User: How does a nanobody grip a helical surface where hydrophobic side chains lie right beside glutamates? The target is an acyl carrier protein from Candidatus Binatus sp.

Target: MPTTSIENIIREFLLQLPSARKVRNLKPGDSLFHRGLLDSQAVIHTVAFCEETFGIEIRDEEVVPENFESVRALSRLIKRAQAR

Starting nanobody: EVQLVESGGGVVQPGGSLRLSCVASRITFSLAFMAWYRQTPGNQRDWLATISSGSSTDYADSVKGRFTVSRDNAKNTVYLQMNSLRPEDTALYYCRDLWSGYWGQGTLVTVSS

Predicted complex (target, then binder):
């Protein structure tokens, strides 16, 4: 299934995290929390990276599990932030 | 420390084209995420485009279709091809290594008749 460019960028970032050393395939819908790719520190780092990478502001109230649970969820958050 | 050197800026007429280059050193460039920004006096730096380590790209709406970011890992270089230039594109252009947060020194682009 083809992925969007934003999803590819997010996937590549996540696969460079130390927690991703043994991750081979990361599909857009895969749980990032179940796979151990994201914990509270990694979410904070991910927010900062996305803001710089896509030129957006992620609001504090948007930093919730639903928005970070998968590559697809985070991509949708980024697209919403870009549309403002 | 990371070093980024932009080049290729200059004076060009509206509708013209220009290619900027950014040579990076002291980084693992094949793993780098690189971005281009621009800045006008009195304003914050505006994000324009990002290219991931795998060459996936994203662009600000203001430049989509006119600007293209690309990379050459053999030369540790990221490029910004700017077409259909407009006077509002006049700015100091910066590249940035997104992992380190380091900026280049900038290259000036002036679009005027």
């Amino acid at each position: 299934m083809p992925t969007t460019s934003i999803e590819n960028i997010i996937r590549e970032f996540l696969l460079q995290l130390p927690s991703a050393r043994k991750v081979r395939n990361l599909k857009p819908g895969d749980s990032l929390f179940h796979r151990g790719l994201l914990d509270s520190q990694a979410v904070i780092h991910t927010v900062a990276f996305c803001e710089e990478t896509f030129g957006i502001e992620i609001r504090d109230e948007e930093v919730v599990p639903e928005n970070f649970e998968s590559v697809r969820a985070l991509s949708r958050l980024i697209k919403r932030a870009q549309a403002r | 420390e990371v070093q980024l050197v932009e080049s290729g800026g200059g004076v060009v007429q509206p509708g013209g084209s220009l290619r900027l280059s950014c040579v990076a050193s002291r980084i693992t460039f094949s793993l780098a995420f690189m971005a281009w920004y621009r800045q006008t006096p009195g304003n914050q730096r505006d994000w324009l485009a990002t290219i991931s380590s795998g060459s996936s790209t994203d662009y600000a709406d203001s430049v989509k279709g006119r600007f293209t970011v690309s990379r050459d890992n053999a030369k540790n270089t990221v490029y910004l091809q700017m077409n259909s230039l407009r006077p509002e594109d006049t700015a100091l252009y910066y590249c940035r290594d997104l992992w380190s947060g380091y900026w280049g020194q900038g290259t000036l682009v002036t679009v005027s008749s």

Advisor: It has to cover the greasy patch while leaving the charges water or a polar partner. Every structure and binding outcome here is computed, not measured. At the start, CDR1 and CDR3 reach the target's F13 and F49, CDR2 runs along its helix from S5 to Q16, and framework residues Y37 and W47 meet its stretch from E52 to G55. Numbering is sequential along each chain, without an antibody scheme. Each mutant is compared with the reference, the best design so far.

User: What does S53K/D58S do to the nanobody?

Advisor: Binder S53 hydrogen-bonds to target E12 and Q16, while binder D58 rests against target I6 and F54 and bonds to Q82. Predicted binding is greatly reduced. No reliable complex emerges, so neither mutation can be singled out.

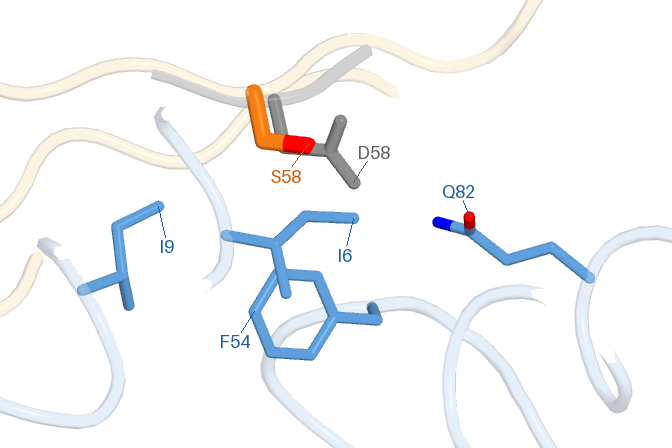
D58S beside target I6, I9, F54 and Q82, with the old side chain gray, the new one orange and target residues blue. The close-ups each come from a single predicted structure, whose polar contacts are dashed; some don't hold up in repeat predictions, and the text doesn't count them.

User: And S52R/G54D?

Advisor: Binder S52 touches target I9 and hydrogen-bonds to E12, which the backbone of binder G54 also holds. The modelled interface deteriorates badly, leaving the placement uncertain. Arginine may be too large here, and aspartate may repel E12.

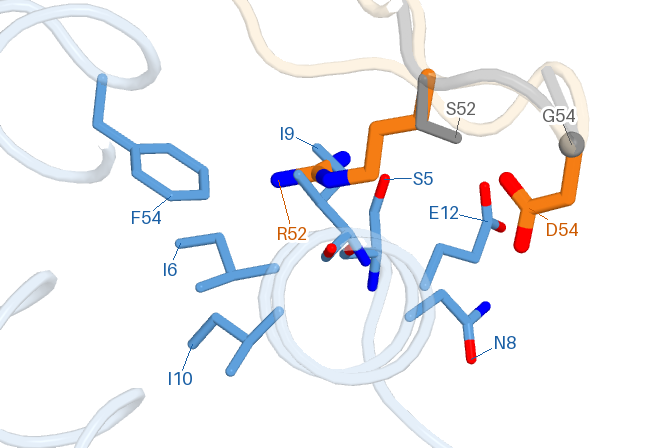
S52R/G54D laid onto the reference pose, near target I9 and E12.

User: What about F33G/T57S?

Advisor: The ring of binder F33 lies against target I9, E12, F13 and F49, and binder T57 bonds through its backbone to target S5. Computed binding goes down steeply, with no dependable pose. Serine could keep a backbone bond, so the missing ring is the likelier cause.

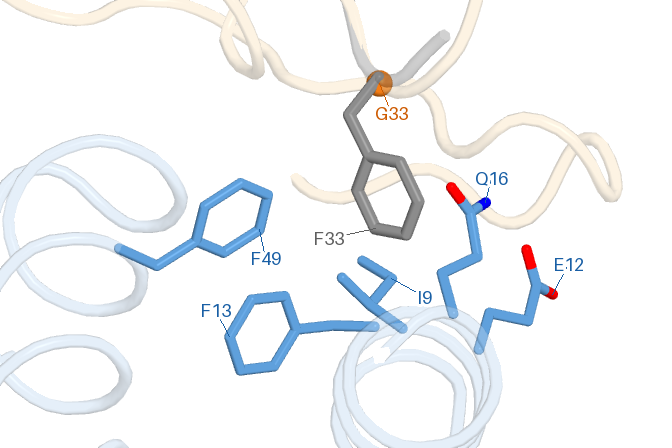
F33G on the reference pose, facing target I9, E12, F13 and F49.

User: How does F33L/D58Q fare?

Advisor: It replaces that same ring, along with the aspartate beside target I6, F54 and Q82. The modelled interaction gets much weaker, and its geometry is unresolved. Leucine may fill the patch less well than a flat ring, though the glutamine could also contribute.

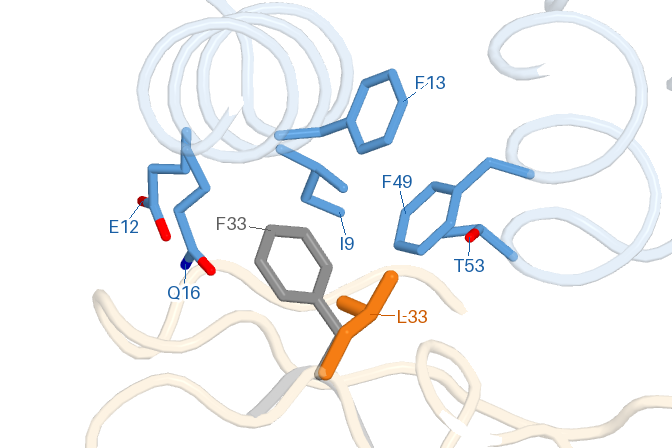
F33L superposed on the reference, among target I9, F13, F49 and T53.

User: What happens with S52K/S53G?

Advisor: Both binder serines hydrogen-bond to target E12, with the first also touching I9 and the second Q16. Predicted binding is sharply reduced, without a trustworthy pose. Lysine might complement the glutamate but may lack room, and glycine may loosen CDR2.

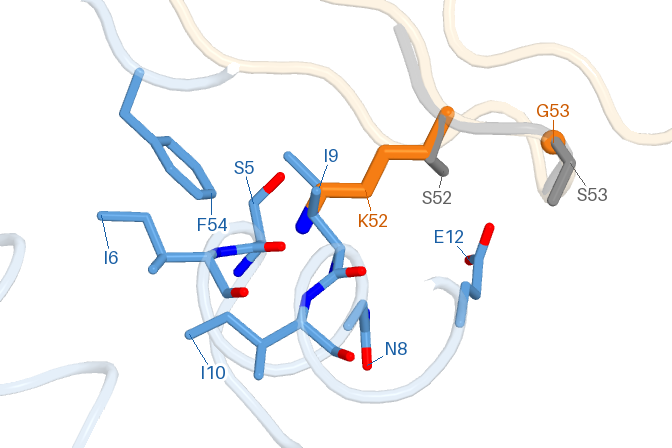
S52K/S53G placed on the reference pose, near target I9 and E12.

User: And D58V/W99R?

Advisor: Binder D58 meets target I6, F54 and Q82. In CDR3, W99 covers target F13, Q16 and F49 and hydrogen-bonds to Q16. The modelled interface improves, making this the reference. Binder V58 packs against target I9 and F54, while R99 only grazes target Q16 and binder L98 loses target F49. Replacing a charge beside hydrophobic residues plausibly outweighs those losses, but the mutations are not tested separately.

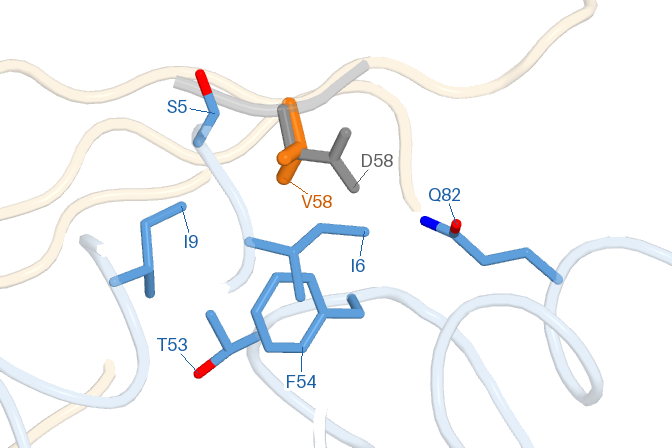
D58V with target I6, I9, F54 and Q82.

User: What does S53D/S56T do?

Advisor: Binder S53 holds target E12 through backbone and side chain, and binder S56 leans on target I9. Computed binding goes far down. The new T56 touches target S5 and I9 and bonds to N8 and E12, and binder D53 and R99 bond to target Q16. However, D53 sits close to the negative E12, binder G54 loses its bond to E12, and binder S52 leaves I9. Charge repulsion probably costs more than the new bonds return.

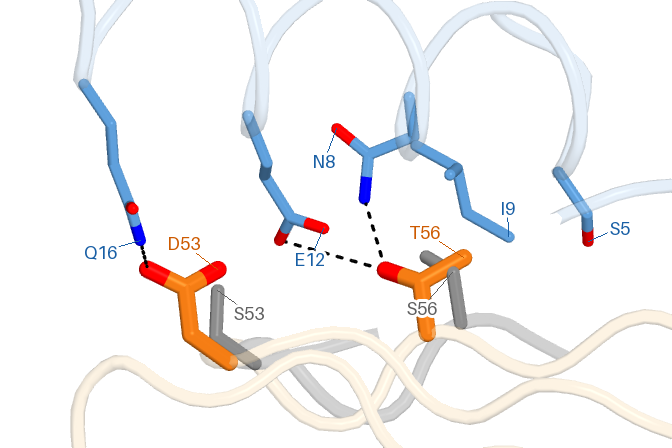
S53D/S56T alongside target S5, N8, I9, E12 and Q16.

User: How about S52G/L98Y?

Advisor: Binder S52 contacts target I9 and E12, and L98 in CDR3 rests on target T53. Predicted binding is improved, and both mutations enter the reference. Binder G52 hardly reaches the target, while Y98 spreads over target F13, F49 and E52. Binder L31 and F33 gain packing against target Q16, and binder Y37 against target G55, though V58 slips off target I9 and F54. Glycine may let the surfaces settle together, or the ring may add useful coverage.

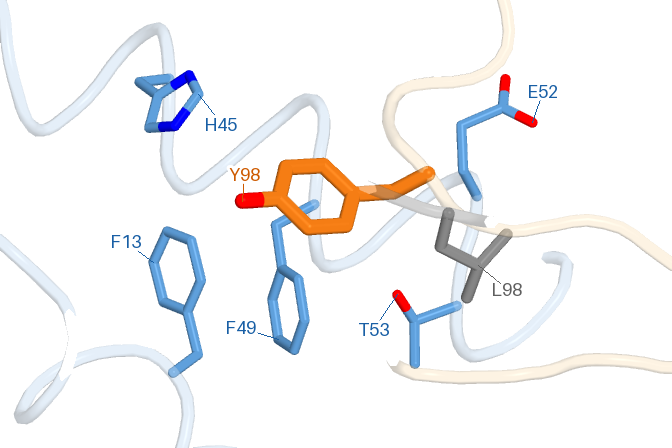
L98Y near target F13, H45, F49, E52 and T53.

User: What comes of S53G/G54E?

Advisor: Both original CDR2 residues hydrogen-bond to target E12. The modelled interaction gets far weaker, with no settled arrangement. An acid next to E12 is again a suspect, as is a more flexible loop.

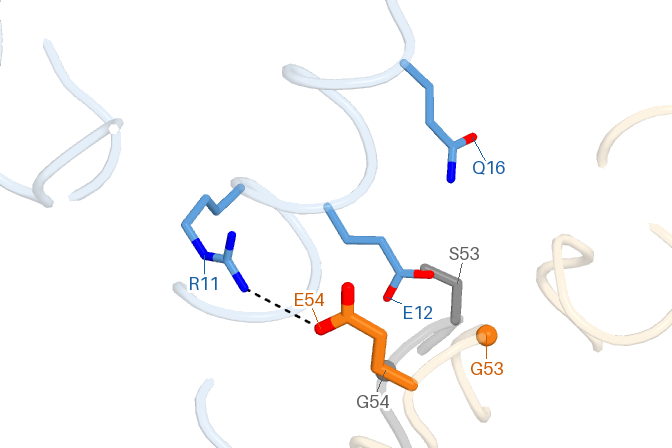
S53G/G54E beside target R11, E12 and Q16.

User: And S55G/Y98L?

Advisor: Binder S55 has no lasting contact, while Y98 covers target F13, F49 and E52. Predicted binding is essentially unchanged, so the reference stays. Binder L98 and W47 now pack against target T53, V58 shifts from target S5 and I6 back to I9 and F54, and binder Y37 leaves target G55. The two packing arrangements seem comparable, suggesting that the tyrosine is dispensable.

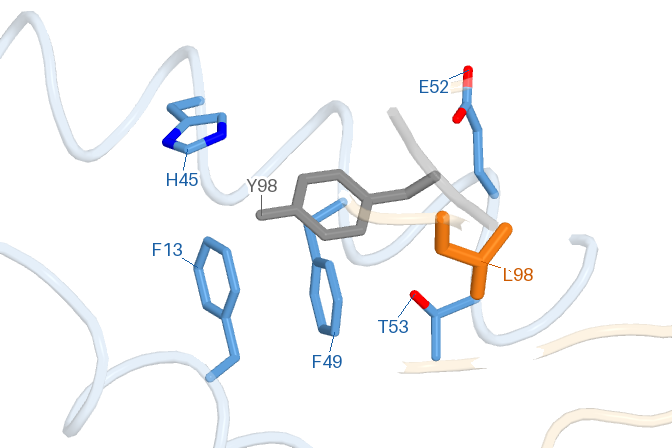
Y98L facing target F13, F49, E52 and T53.

User: What about F33K/T57H?

Advisor: Binder F33 now touches target I9, E12, F13, Q16 and F49, and T57 keeps its backbone bond to target S5. The modelled interface deteriorates severely, and no pose is convincing. Burying a charge in the hydrophobic patch is probably costly, although histidine may share the blame.

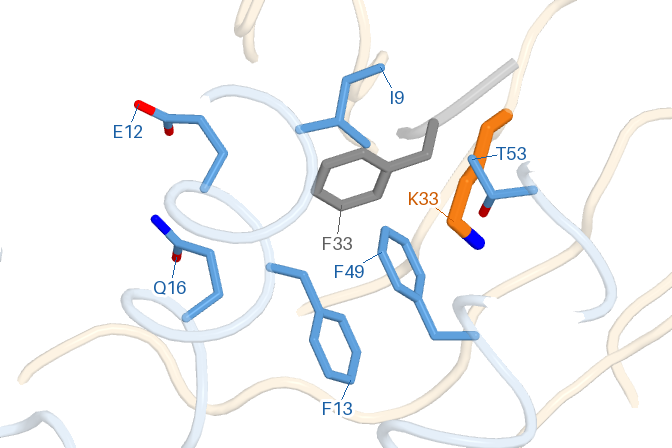
F33K among target I9, E12, F13 and F49.

User: How does F33W/V58T compare?

Advisor: Binder F33 occupies that same patch, and V58 lies against target I6 and S5. Computed binding goes down heavily, leaving the new contacts unknown. Tryptophan may overfill the space, while threonine adds polarity beside a greasy surface.

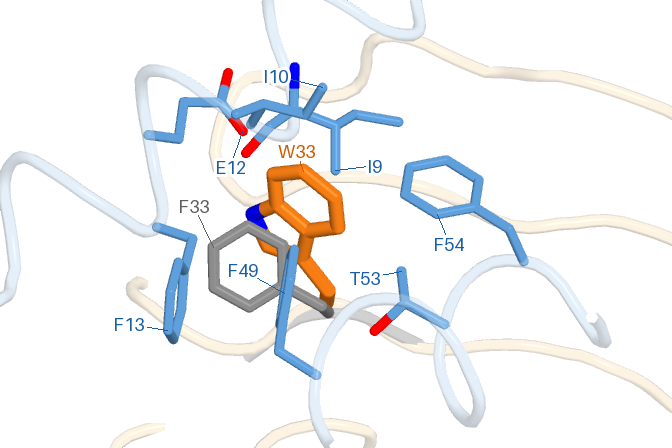
F33W overlaid on the reference pose, with target I9, F13, F49 and F54.

User: What does S53P/Y98L give?

Advisor: Binder S53 bonds to target E12 by backbone and side chain, and Y98 lies across target F13, F49 and E52. The modelled interaction gets stronger, and this mutant becomes the reference. Proline gives up those bonds and packs against E12. Binder L98 and W47 meet target T53, and V58 regains target I9 and F54. Binder L31 and F33 stop packing against target Q16, as does Y37 against target G55. Since Y98L makes little difference alongside S55G, proline is the likelier source of the gain, perhaps by stiffening CDR2.

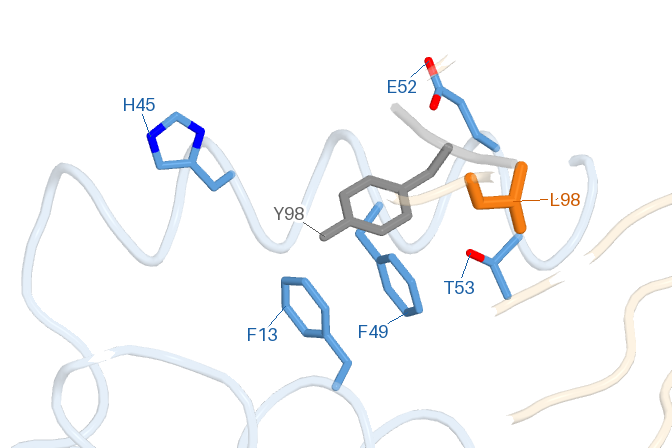
Y98L shown with target F13, H45, F49, E52 and T53.

User: And G52M/R96E?

Advisor: Binder G52 just brushes target I9 and E12, while R96 in CDR3 forms a salt bridge with target E52. Predicted binding is drastically reduced, and the nanobody cannot be placed reliably. Methionine may crowd the helix, and the charge reversal would turn attraction into repulsion.

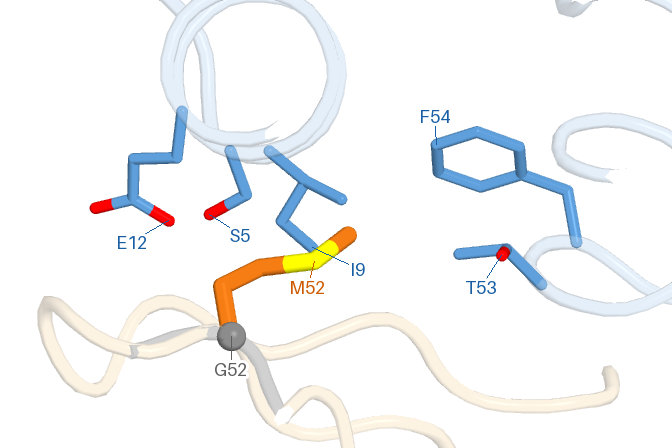
G52M set on the reference pose, near target S5, I9 and E12.

User: What happens with F33L/L98I?

Advisor: Binder F33 contacts target I9, E12, F13 and F49, and binder L98 touches target T53. Computed binding goes down a long way, with no clear pose. Both mutants carrying F33L fare poorly, which points toward the ring, although isoleucine's different branching could matter too.

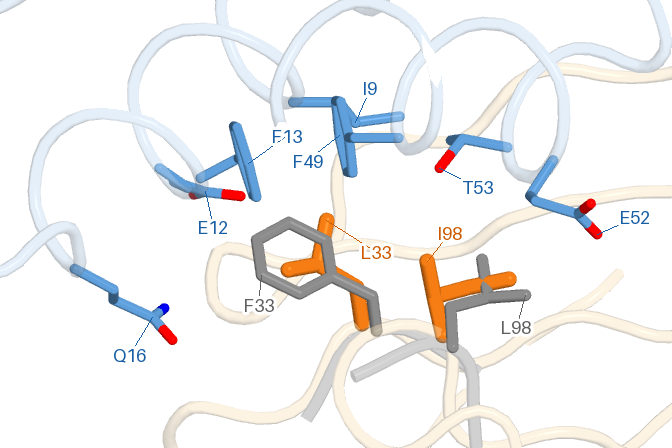
F33L/L98I with target I9, F13, F49 and T53.

User: How about S56Y/V58W?

Advisor: Binder S56 touches target S5 and I9 and hydrogen-bonds to N8, while V58 sits on target I9 and F54. The modelled interface deteriorates greatly. There is no dependable structure to explain it, but these rings may be too bulky to fit between CDR2 and the target.

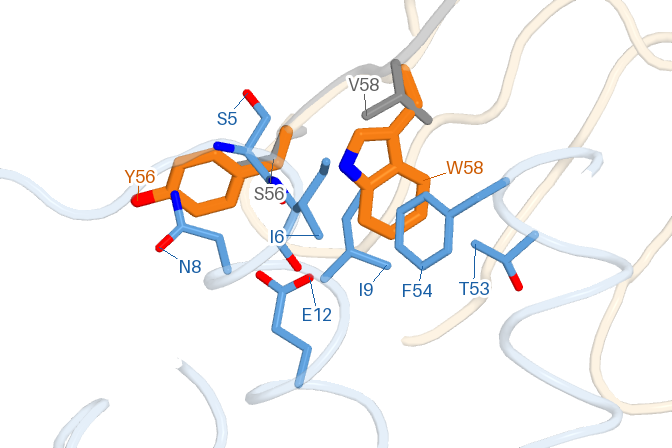
S56Y/V58W laid over the reference pose, beside target S5, N8, I9 and F54.

User: And L31P/R96T?

Advisor: In CDR1, the backbone of L31 bonds to target Q16, and binder R96 pairs with target E52. The modelled interaction gets much weaker, and the pose is doubtful. Threonine cannot keep the salt bridge, and proline may distort CDR1; either could be responsible.

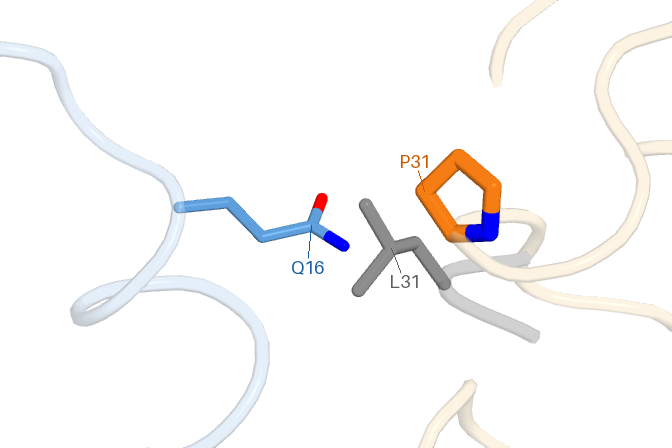
L31P next to target Q16.

User: Which design comes out best overall?

Advisor: The one carrying S52G/S53P/D58V/W99R, with position 98 back to leucine. Its predicted binding is greatly improved over the start, and its interface is modelled with confidence.

Final nanobody: EVQLVESGGGVVQPGGSLRLSCVASRITFSLAFMAWYRQTPGNQRDWLATIGPGSSTVYADSVKGRFTVSRDNAKNTVYLQMNSLRPEDTALYYCRDLRSGYWGQGTLVTVSS

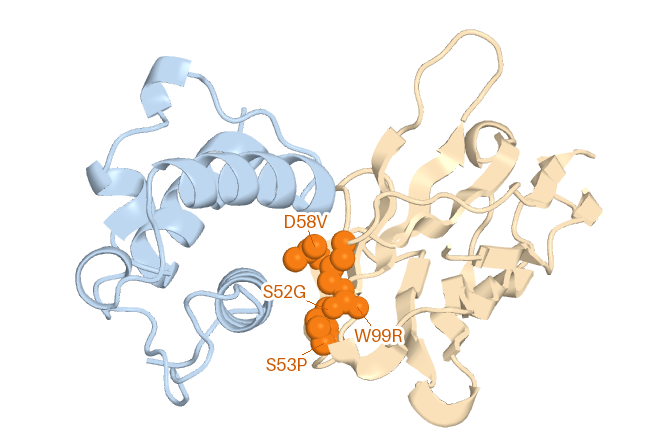
The whole final complex, with the target pale blue, the binder pale orange and side chains that differ from the start as orange spheres.

User: So what does this target want from a binder?

Advisor: The mutations come in pairs, so preferences at single positions are inferences. The predictions favor phenylalanine at binder position 33, covering target I9, F13 and F49, and arginine at 96, pairing with target E52. Binder Y37, W47 and T50 hold the target backbone at E52 and T53, though no mutant tests them.

In CDR2, they favor compact residues: glycine at 52, proline at 53, glycine at 54 with its backbone bonded to target E12, a small polar residue at 56, and valine at 58 against target I9 and F54. Binder position 98 appears to accept leucine or tyrosine, and 99 can be an arginine that hydrogen-bonds to target Q16.

They argue against acids at binder 53 or 54, long or bulky side chains at 52, 56 or 58, and replacing F33 or R96. Close fit and compatible charge appear to matter more to predicted binding than extra hydrogen bonds.